Client: The residue that stands out at this site is an aspartate, a negative charge set among greasy helices. The target is an HD domain-containing protein from Dikarya, possibly just one domain of it.

Target sequence: MTEWLKLNNEMLFVACICHDLGASERYNGPQRFEVEGADAAADLLRAFQRSESEVHEVWTAIALHTSPGIAERITRLARLVRNGVLIDFRPAIRAAVEAVDYGITVEDALPRLEIEKVLGDAVVQQAIQTPDTKAPAASWPGILYRSSCDDPTWTGVNRAF

My starting 79-residue minibinder: SPRIKRAIVKNFLRVLLHILLFDDDDDDDDDDDDLFQSAKKKAVELLSSPDGKALMKAVFDDMDDDDADDIFAIFFGDG

A model of the two together, with the target as the first chain:
Amino acid sequence: MTEWLKLNNEMLFVACICHDLGASERYNGPQRFEVEGADAAADLLRAFQRSESEVHEVWTAIALHTSPGIAERITRLARLVRNGVLIDFRPAIRAAVEAVDYGITVEDALPRLEIEKVLGDAVVQQAIQTPDTKAPAASWPGILYRSSCDDPTWTGVNRAF
Amino acid sequence: SPRIKRAIVKNFLRVLLHILLFDDDDDDDDDDDDLFQSAKKKAVELLSSPDGKALMKAVFDDMDDDDADDIFAIFFGDG
Repeated sequence: MTEWLKLNNEMLFVACICHDLGASERYNGPQRFEVEGADAAADLLRAFQRSESEVHEVWTAIALHTSPGIAERITRLARLVRNGVLIDFRPAIRAAVEAVDYGITVEDALPRLEIEKVLGDAVVQQAIQTPDTKAPAASWPGILYRSSCDDPTWTGVNRAF
Repeated sequence: SPRIKRAIVKNFLRVLLHILLFDDDDDDDDDDDDLFQSAKKKAVELLSSPDGKALMKAVFDDMDDDDADDIFAIFFGDG
């Protein structure tokens, strides 16, 4: 808990806001959604005249936020974003950090709106046109895309989520 | 699509509040029931900064008014 205290709050804020922007239509592009979101955050930070060092640190945290083992070790910002995403999506991790009651309060204020299905489907839909770059084999978009290809009739939350 | 945007926006706010749970500059020896209000206060401070306001406008420039009103009511409704 104390190791979270010394981060620049603005960089954390930008990384959180932008980490899934690449799954939206506005910020869709030729690369996997993590990279497209990272590029969008870099453009915003440059528009706010932030240093290239700050831009690169935010870019790294977003680009790697679905890359377990790397995000946790490469920078503190990347680890914070990765952990926040895991706590939001994974009940076992939320329970392990003793955030179940807090999570209920958060979800009462900010309903999930079926984010697991919505995000998973958006990532797969982006991959259909250009899977080699949107869904590389060794990536989270890649496992979602393969799961969808293996069973195109599946209508629930992507089983590889 | 408006559905994707709404879900993504609420998702990043949830992620931010989970990260801010572990920021303890207001709460040195206290892990009690005010944790949500502490995290919300920190989020409001970030959103109220000049860079935070400009970023929110840039990110939400093409959101519909109902989604924007819901988000601002959560973070700015009584401030």

Consultant: That is target Asp88, which meets Asn11 and Arg14 on the binder's first helix. Every structure and binding effect here is predicted by computation, and none is measured.

Client: Does K10A/L13S/R14Y/V59T reduce binding to the target?

Consultant: Yes, the predicted loss is large. In the starting design, binder Arg14 forms a salt bridge with target Asp88 and hydrogen-bonds to the backbone of Leu110 and Pro111. Binder Lys10, Leu13 and Val59 lie against target Leu113, Leu110 and the Ile17/Leu21 pair, respectively. The mutant has no reliable pose, so the blame can't be divided.

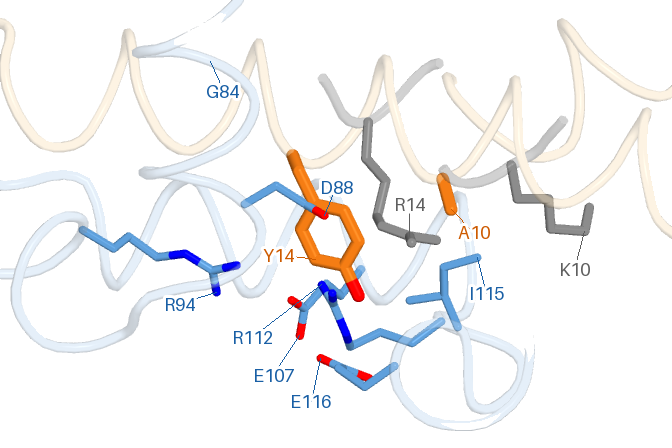
R14Y and K10A overlaid on the earlier pose near target Asp88 and Arg112, with old side chains gray, new ones orange and target residues blue. Only one of the repeated predictions is pictured each time, with dashes for its possible hydrogen bonds; some don't hold up in repeat predictions, and the text doesn't count them.

Client: Assume N11Q/R14Y/F22L/D24L were introduced. Is binding predicted to drop?

Consultant: Yes, it's predicted to drop. This alters both binder residues that bond to target Asp88, and shrinks Phe22, which touches target Ile87 and Val97. Binder Asp24 has no lasting contact to lose. The new placement is uncertain, but tyrosine cannot replace arginine's charge.

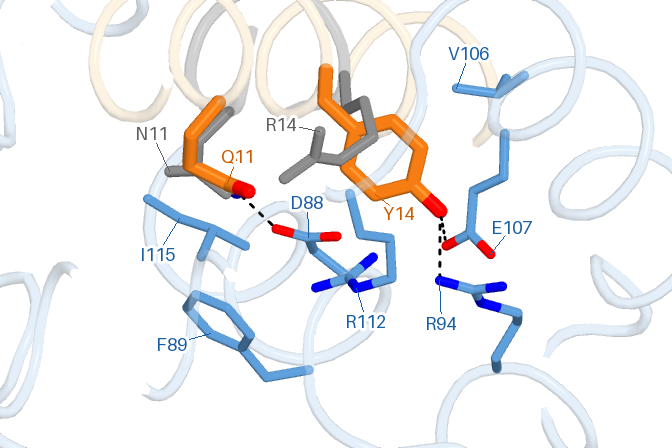
R14Y and N11Q near target Asp88, Phe89 and Ile115.

Client: Would A7M/F12M make the binder better?

Consultant: Probably not; it looks far worse, with no dependable pose. Binder Ala7 sits against target Val118, and Phe12 against Cys16 and Ile17. Methionine might crowd the first spot or fill the second less firmly than a ring.

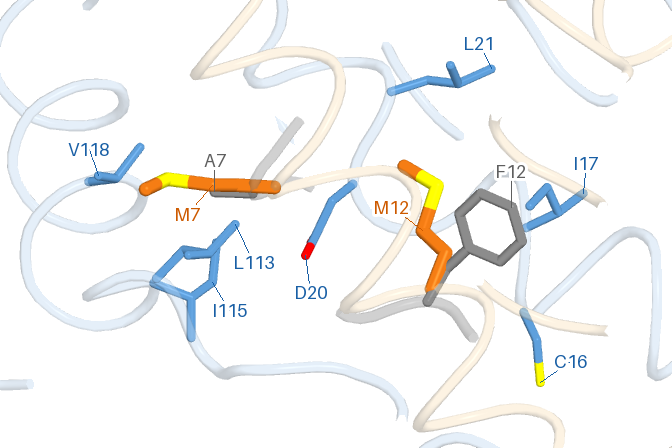
F12M and A7M near target Cys16, Ile17 and Val118.

Client: Does N11H undermine what the starting design already does well?

Consultant: No, it's predicted to build on it, and becomes the current lead. Binder Asn11 hydrogen-bonds to target Asp88 and touches Ile115. Histidine keeps both, adds hydrogen bonds to His19 and Asp20, and leans on Phe89. As the only mutation, it earns the credit, probably because its ring offers both polar nitrogens and a flat packing surface.

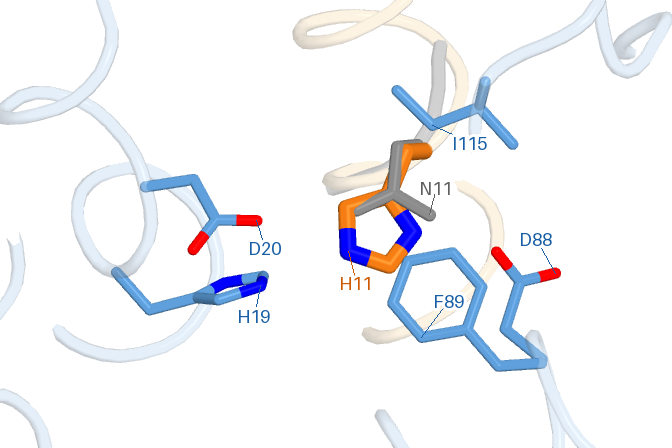
N11H among target His19, Asp20, Asp88, Phe89 and Ile115.

Client: Is I4A/R14Y/A39H/L46D expected to be affinity-enhancing or affinity-reducing?

Consultant: Expected to be sharply reducing. Besides giving up Arg14, it trims binder Ile4 beside target Val118, enlarges Ala39 near Tyr102, and puts an acid where Leu46 meets target Asn9, Glu10 and Phe13. Repulsion from Glu10 is plausible, but there is no trustworthy pose to check.

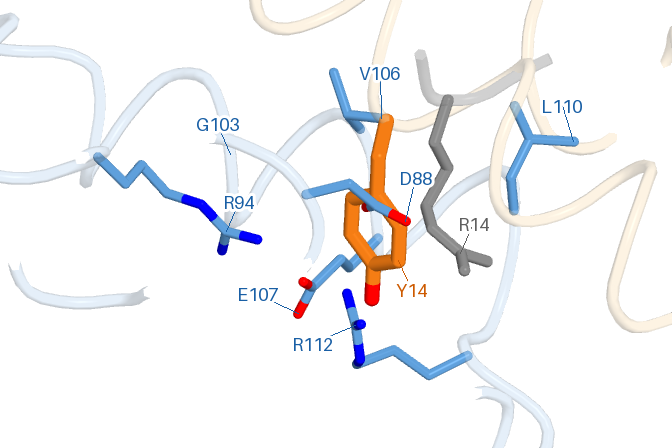
R14Y overlaid on the earlier pose near target Asp88, Val106 and Leu110.

Client: Does R6Q/D61A reduce binding?

Consultant: No, predicted binding holds, and the current lead stays. Binder position 6 only grazes target Leu113 with either side chain. Ala61 gives up Asp61's salt bridge to target Arg26, which suggests that this pairing contributes little.

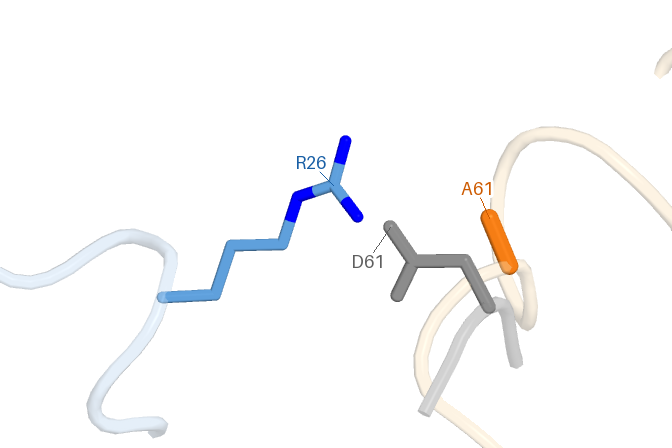
D61A beside target Arg26.

Client: Suppose F22N/V59A were introduced. Is binding predicted to fall?

Consultant: No, it's predicted to stay level, so neither is kept. Binder Asn22 trades the ring's contacts with target Ile87 and Val97 for a hydrogen bond to Tyr102. Ala59 loses target Ile17 but keeps Leu21, which binder Phe60 now also reaches. Gains and losses may cancel.

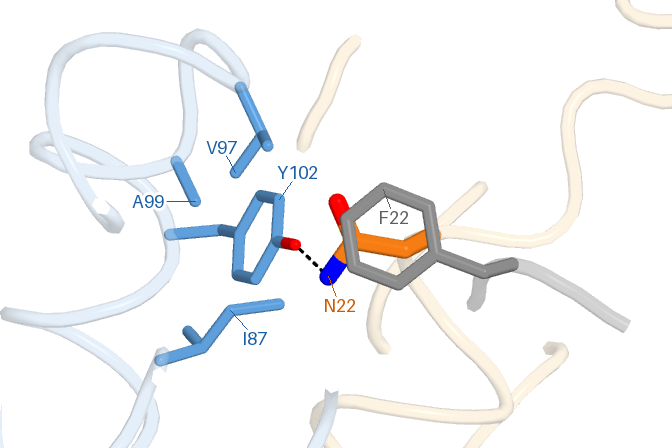
F22N near target Ile87, Val97 and Tyr102.

Client: Would R6L/I8L/R14Y/A58L improve the binder?

Consultant: Probably not; it looks much worse and finds no convincing placement. Binder Arg6 and Ile8 only skim the target, while Ala58 bonds to target Tyr27 through its backbone. R14Y recurs in these weaker mutants, making it a suspect, though it never appears alone.

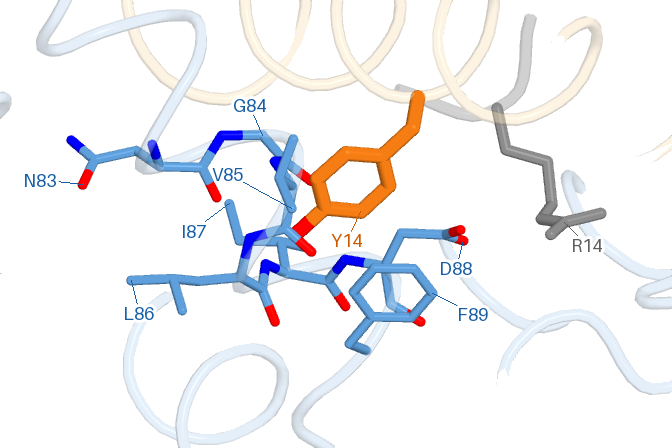
R14Y overlaid on the earlier pose near target Gly84, Ile87 and Asp88.

Client: Does R3E undermine what the current lead does well?

Consultant: No, it's predicted to keep pace, and isn't adopted. Binder Arg3 forms a salt bridge with target Glu114, whereas Glu3 makes no lasting contact. Even reversing the charge is tolerated, perhaps because water competes for a bridge at the helix tip.

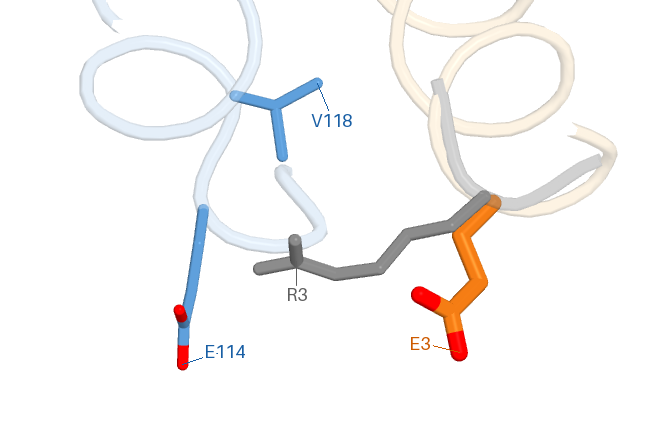
R3E near target Glu114 and Val118.

Client: Should I expect D23N/L55I to enhance affinity or reduce it?

Consultant: It's expected to enhance it, and becomes the current lead. Binder Asn23 turns a salt bridge with target Arg76 into a hydrogen bond and gains Leu12 and Leu80. On the third helix, Ile55 keeps target Phe13 and Leu44 while exchanging Val14 for Phe48. A neutral amide may suit leucine neighbours, and the different branching may fit better; either could be responsible.

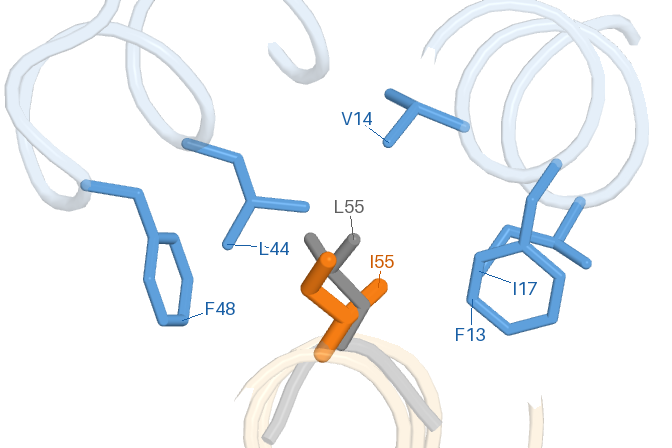
L55I among target Phe13, Val14, Leu44 and Phe48.

Client: Does A7V/M56A weaken binding?

Consultant: No, it's predicted to strengthen it, so both join the current lead. Binder Val7 keeps target Leu113 and Val118 and adds Ile115, while nearby Ile4 gains Ser24 and Leu119. Ala56 largely gives up methionine's contacts with target Phe13 and Ile17. Compact valine may fit where the longer Met7 would not, though both were changed alongside another position.

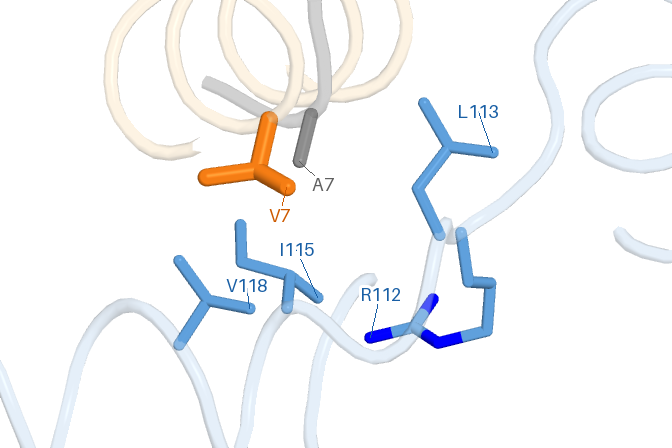
A7V beside target Leu113, Ile115 and Val118.

Client: Assume I4W/I8V/L16K/I74F were introduced. Is binding predicted to drop?

Consultant: Yes, it's predicted to drop steeply, and the pose becomes unreliable. Binder Ile4 nestles among target Ser24, Val118, Leu119 and Ala122, where tryptophan may be too bulky. Lys16 puts a charge where leucine meets target Phe13. Binder Ile8 and Ile74 touch target Asp20 and Ala109, respectively, so those changes could matter too.

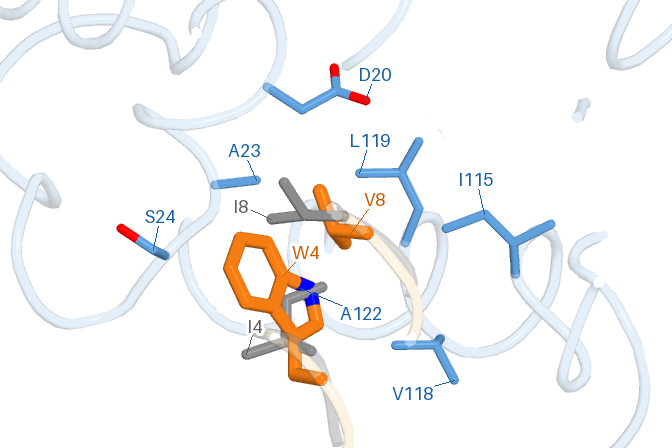
I4W and I8V near target Asp20, Ser24, Val118 and Leu119.

Client: Would L17D/L35I/G52A/D70E make the binder better?

Consultant: Probably not; it looks far worse. Binder Asp17 still hydrogen-bonds to target Tyr102 but loses leucine's contact with Val106. Ile35 stays against Tyr102, Ala52 settles onto target Phe13, and position 70 remains out of contact. My inference is that a charge in this greasy patch costs more than the new contacts repay.

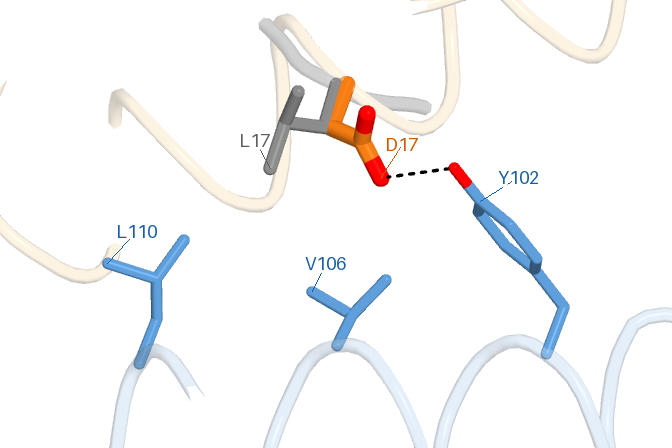
L17D near target Tyr102, Val106 and Leu110.

Client: Does R3I/R6W/F12L/R14S undercut the current lead's strengths?

Consultant: Yes, it's predicted to undercut them severely, leaving no credible pose. Serine cannot reproduce binder Arg14's salt bridge or reach, and Leu12 removes the ring against target Phe13, Cys16 and Ile17. Those seem likelier causes than losing Arg3's bridge to target Glu114 or changing Arg6 beside Leu113, since both positions tolerate other substitutions.

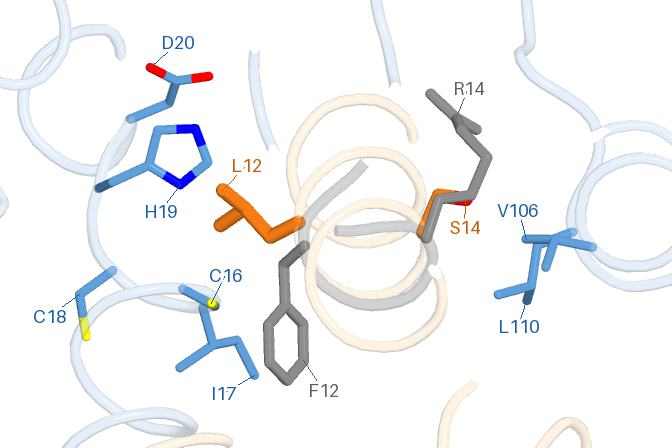
R14S and F12L near target Cys16, Ile17, Val106 and Leu110.

Client: Is L21A/D32A/D61G/D66N expected to raise affinity or lower it?

Consultant: Expected to raise it, and it becomes the current lead. Binder Asp32 has no stable contact, but Ala32 rests against target Asp101 and Tyr102. Ala21 still touches Tyr102, while Gly61 and Asn66 stay clear of the target. Removing an acid near Asp101, or trimming the binder's heavy negative charge, may help, but no mutation is isolated.

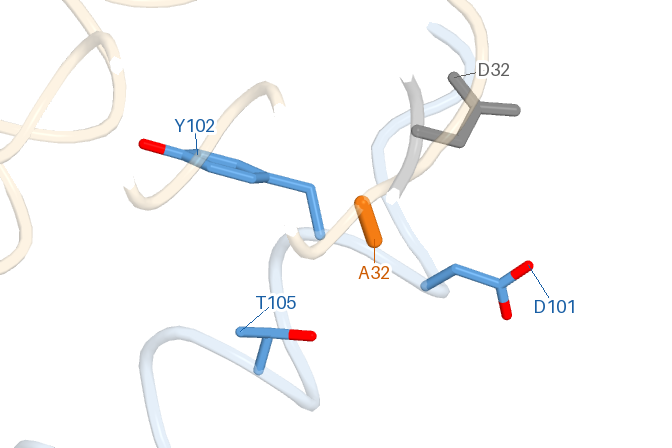
D32A near target Asp101, Tyr102 and Thr105, with the old binder overlaid on the new pose.

Client: Does V59L/F75V reduce binding?

Consultant: No, binding holds in the prediction, and the current lead is unchanged. Binder Leu59 keeps target Ile17 and Leu21 and adds a backbone hydrogen bond to Arg26. Val75 touches target Leu110 as phenylalanine does. Both spots seem flexible about hydrophobic size.

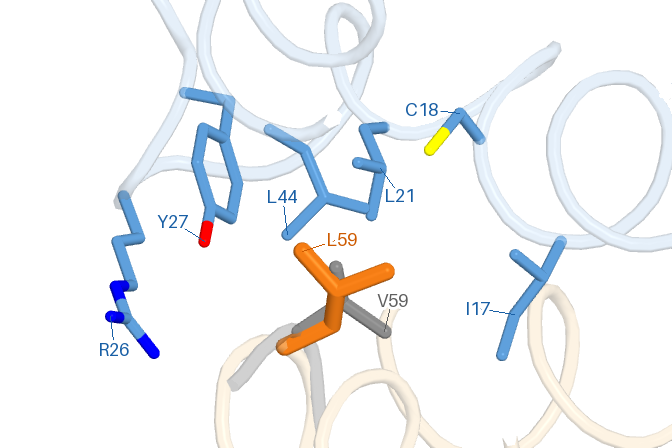
V59L near target Ile17, Leu21 and Arg26.

Client: Suppose R6K/V15E/F36L/A39Y were introduced. Is binding predicted to fall?

Consultant: Yes, it's predicted to fall a long way. Binder Val15 lies against target Gly84 and Val85; Glu15 loses Val85 and hydrogen-bonds to His19, while binder His11 loses its bond to Asp20. Leu36 gives up Phe36's contacts with target Tyr102, Thr105, Val106 and Ala109. Lys6 keeps target Leu113, and Tyr39 reaches Asn9 and Leu12. An acid near Asp88 and the missing ring are both plausible causes.

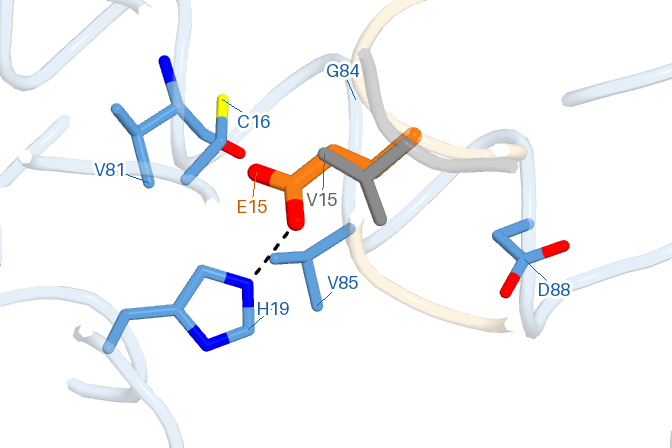
V15E near target Cys16, His19, Gly84, Val85 and Asp88.

Client: Which design comes out best overall?

Consultant: The one carrying A7V/N11H/L21A/D23N/D32A/L55I/M56A/D61G/D66N. It's predicted to bind far better than the start, with a confidently modelled interface.

Its sequence is: SPRIKRVIVKHFLRVLLHILAFNDDDDDDDDADDLFQSAKKKAVELLSSPDGKAIAKAVFGDMDDNDADDIFAIFFGDG

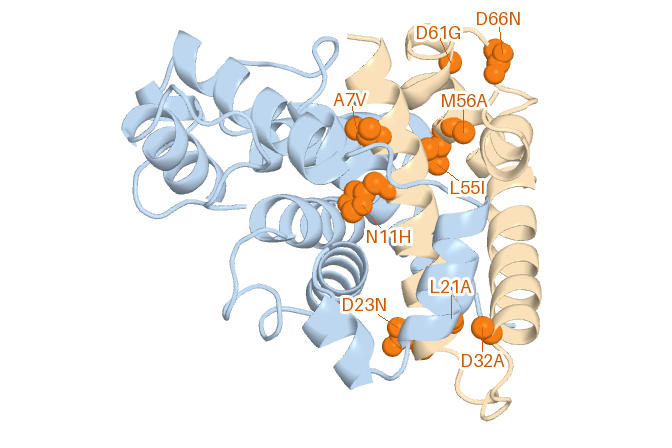
The whole final complex, with the target pale blue, the binder pale orange and side chains that differ from the start as orange spheres.

Client: So what does this target want from a binder?

Consultant: The predictions favor a first helix with a polar core aimed at target Asp88. Binder His11, the best-isolated gain, links it with His19 and Asp20. Arg14 supplies the positive charge and bonds to the backbone of target Leu110 and Pro111; every mutant lacking it fares worse, though always with other changes.

Around that core they favor hydrophobic side chains of fitting size: binder Ile4 and Val7 by target Val118, Phe12 over Cys16 and Ile17, Val15 against Gly84 and Val85, Leu17 and Phe36 by Tyr102 and Val106, and Ile55 between Phe13 and Phe48. Neutral residues at binder positions 23 and 32 accompany gains, while positions 3, 6, 22, 59, 61 and 75 look more forgiving.

They disfavor mutants that put charges at binder positions 15, 16, 17 or 46, add much bulk at 4 or 7, or remove the rings at 12 or 36. Those warnings all come from combined mutations, so each remains an inference.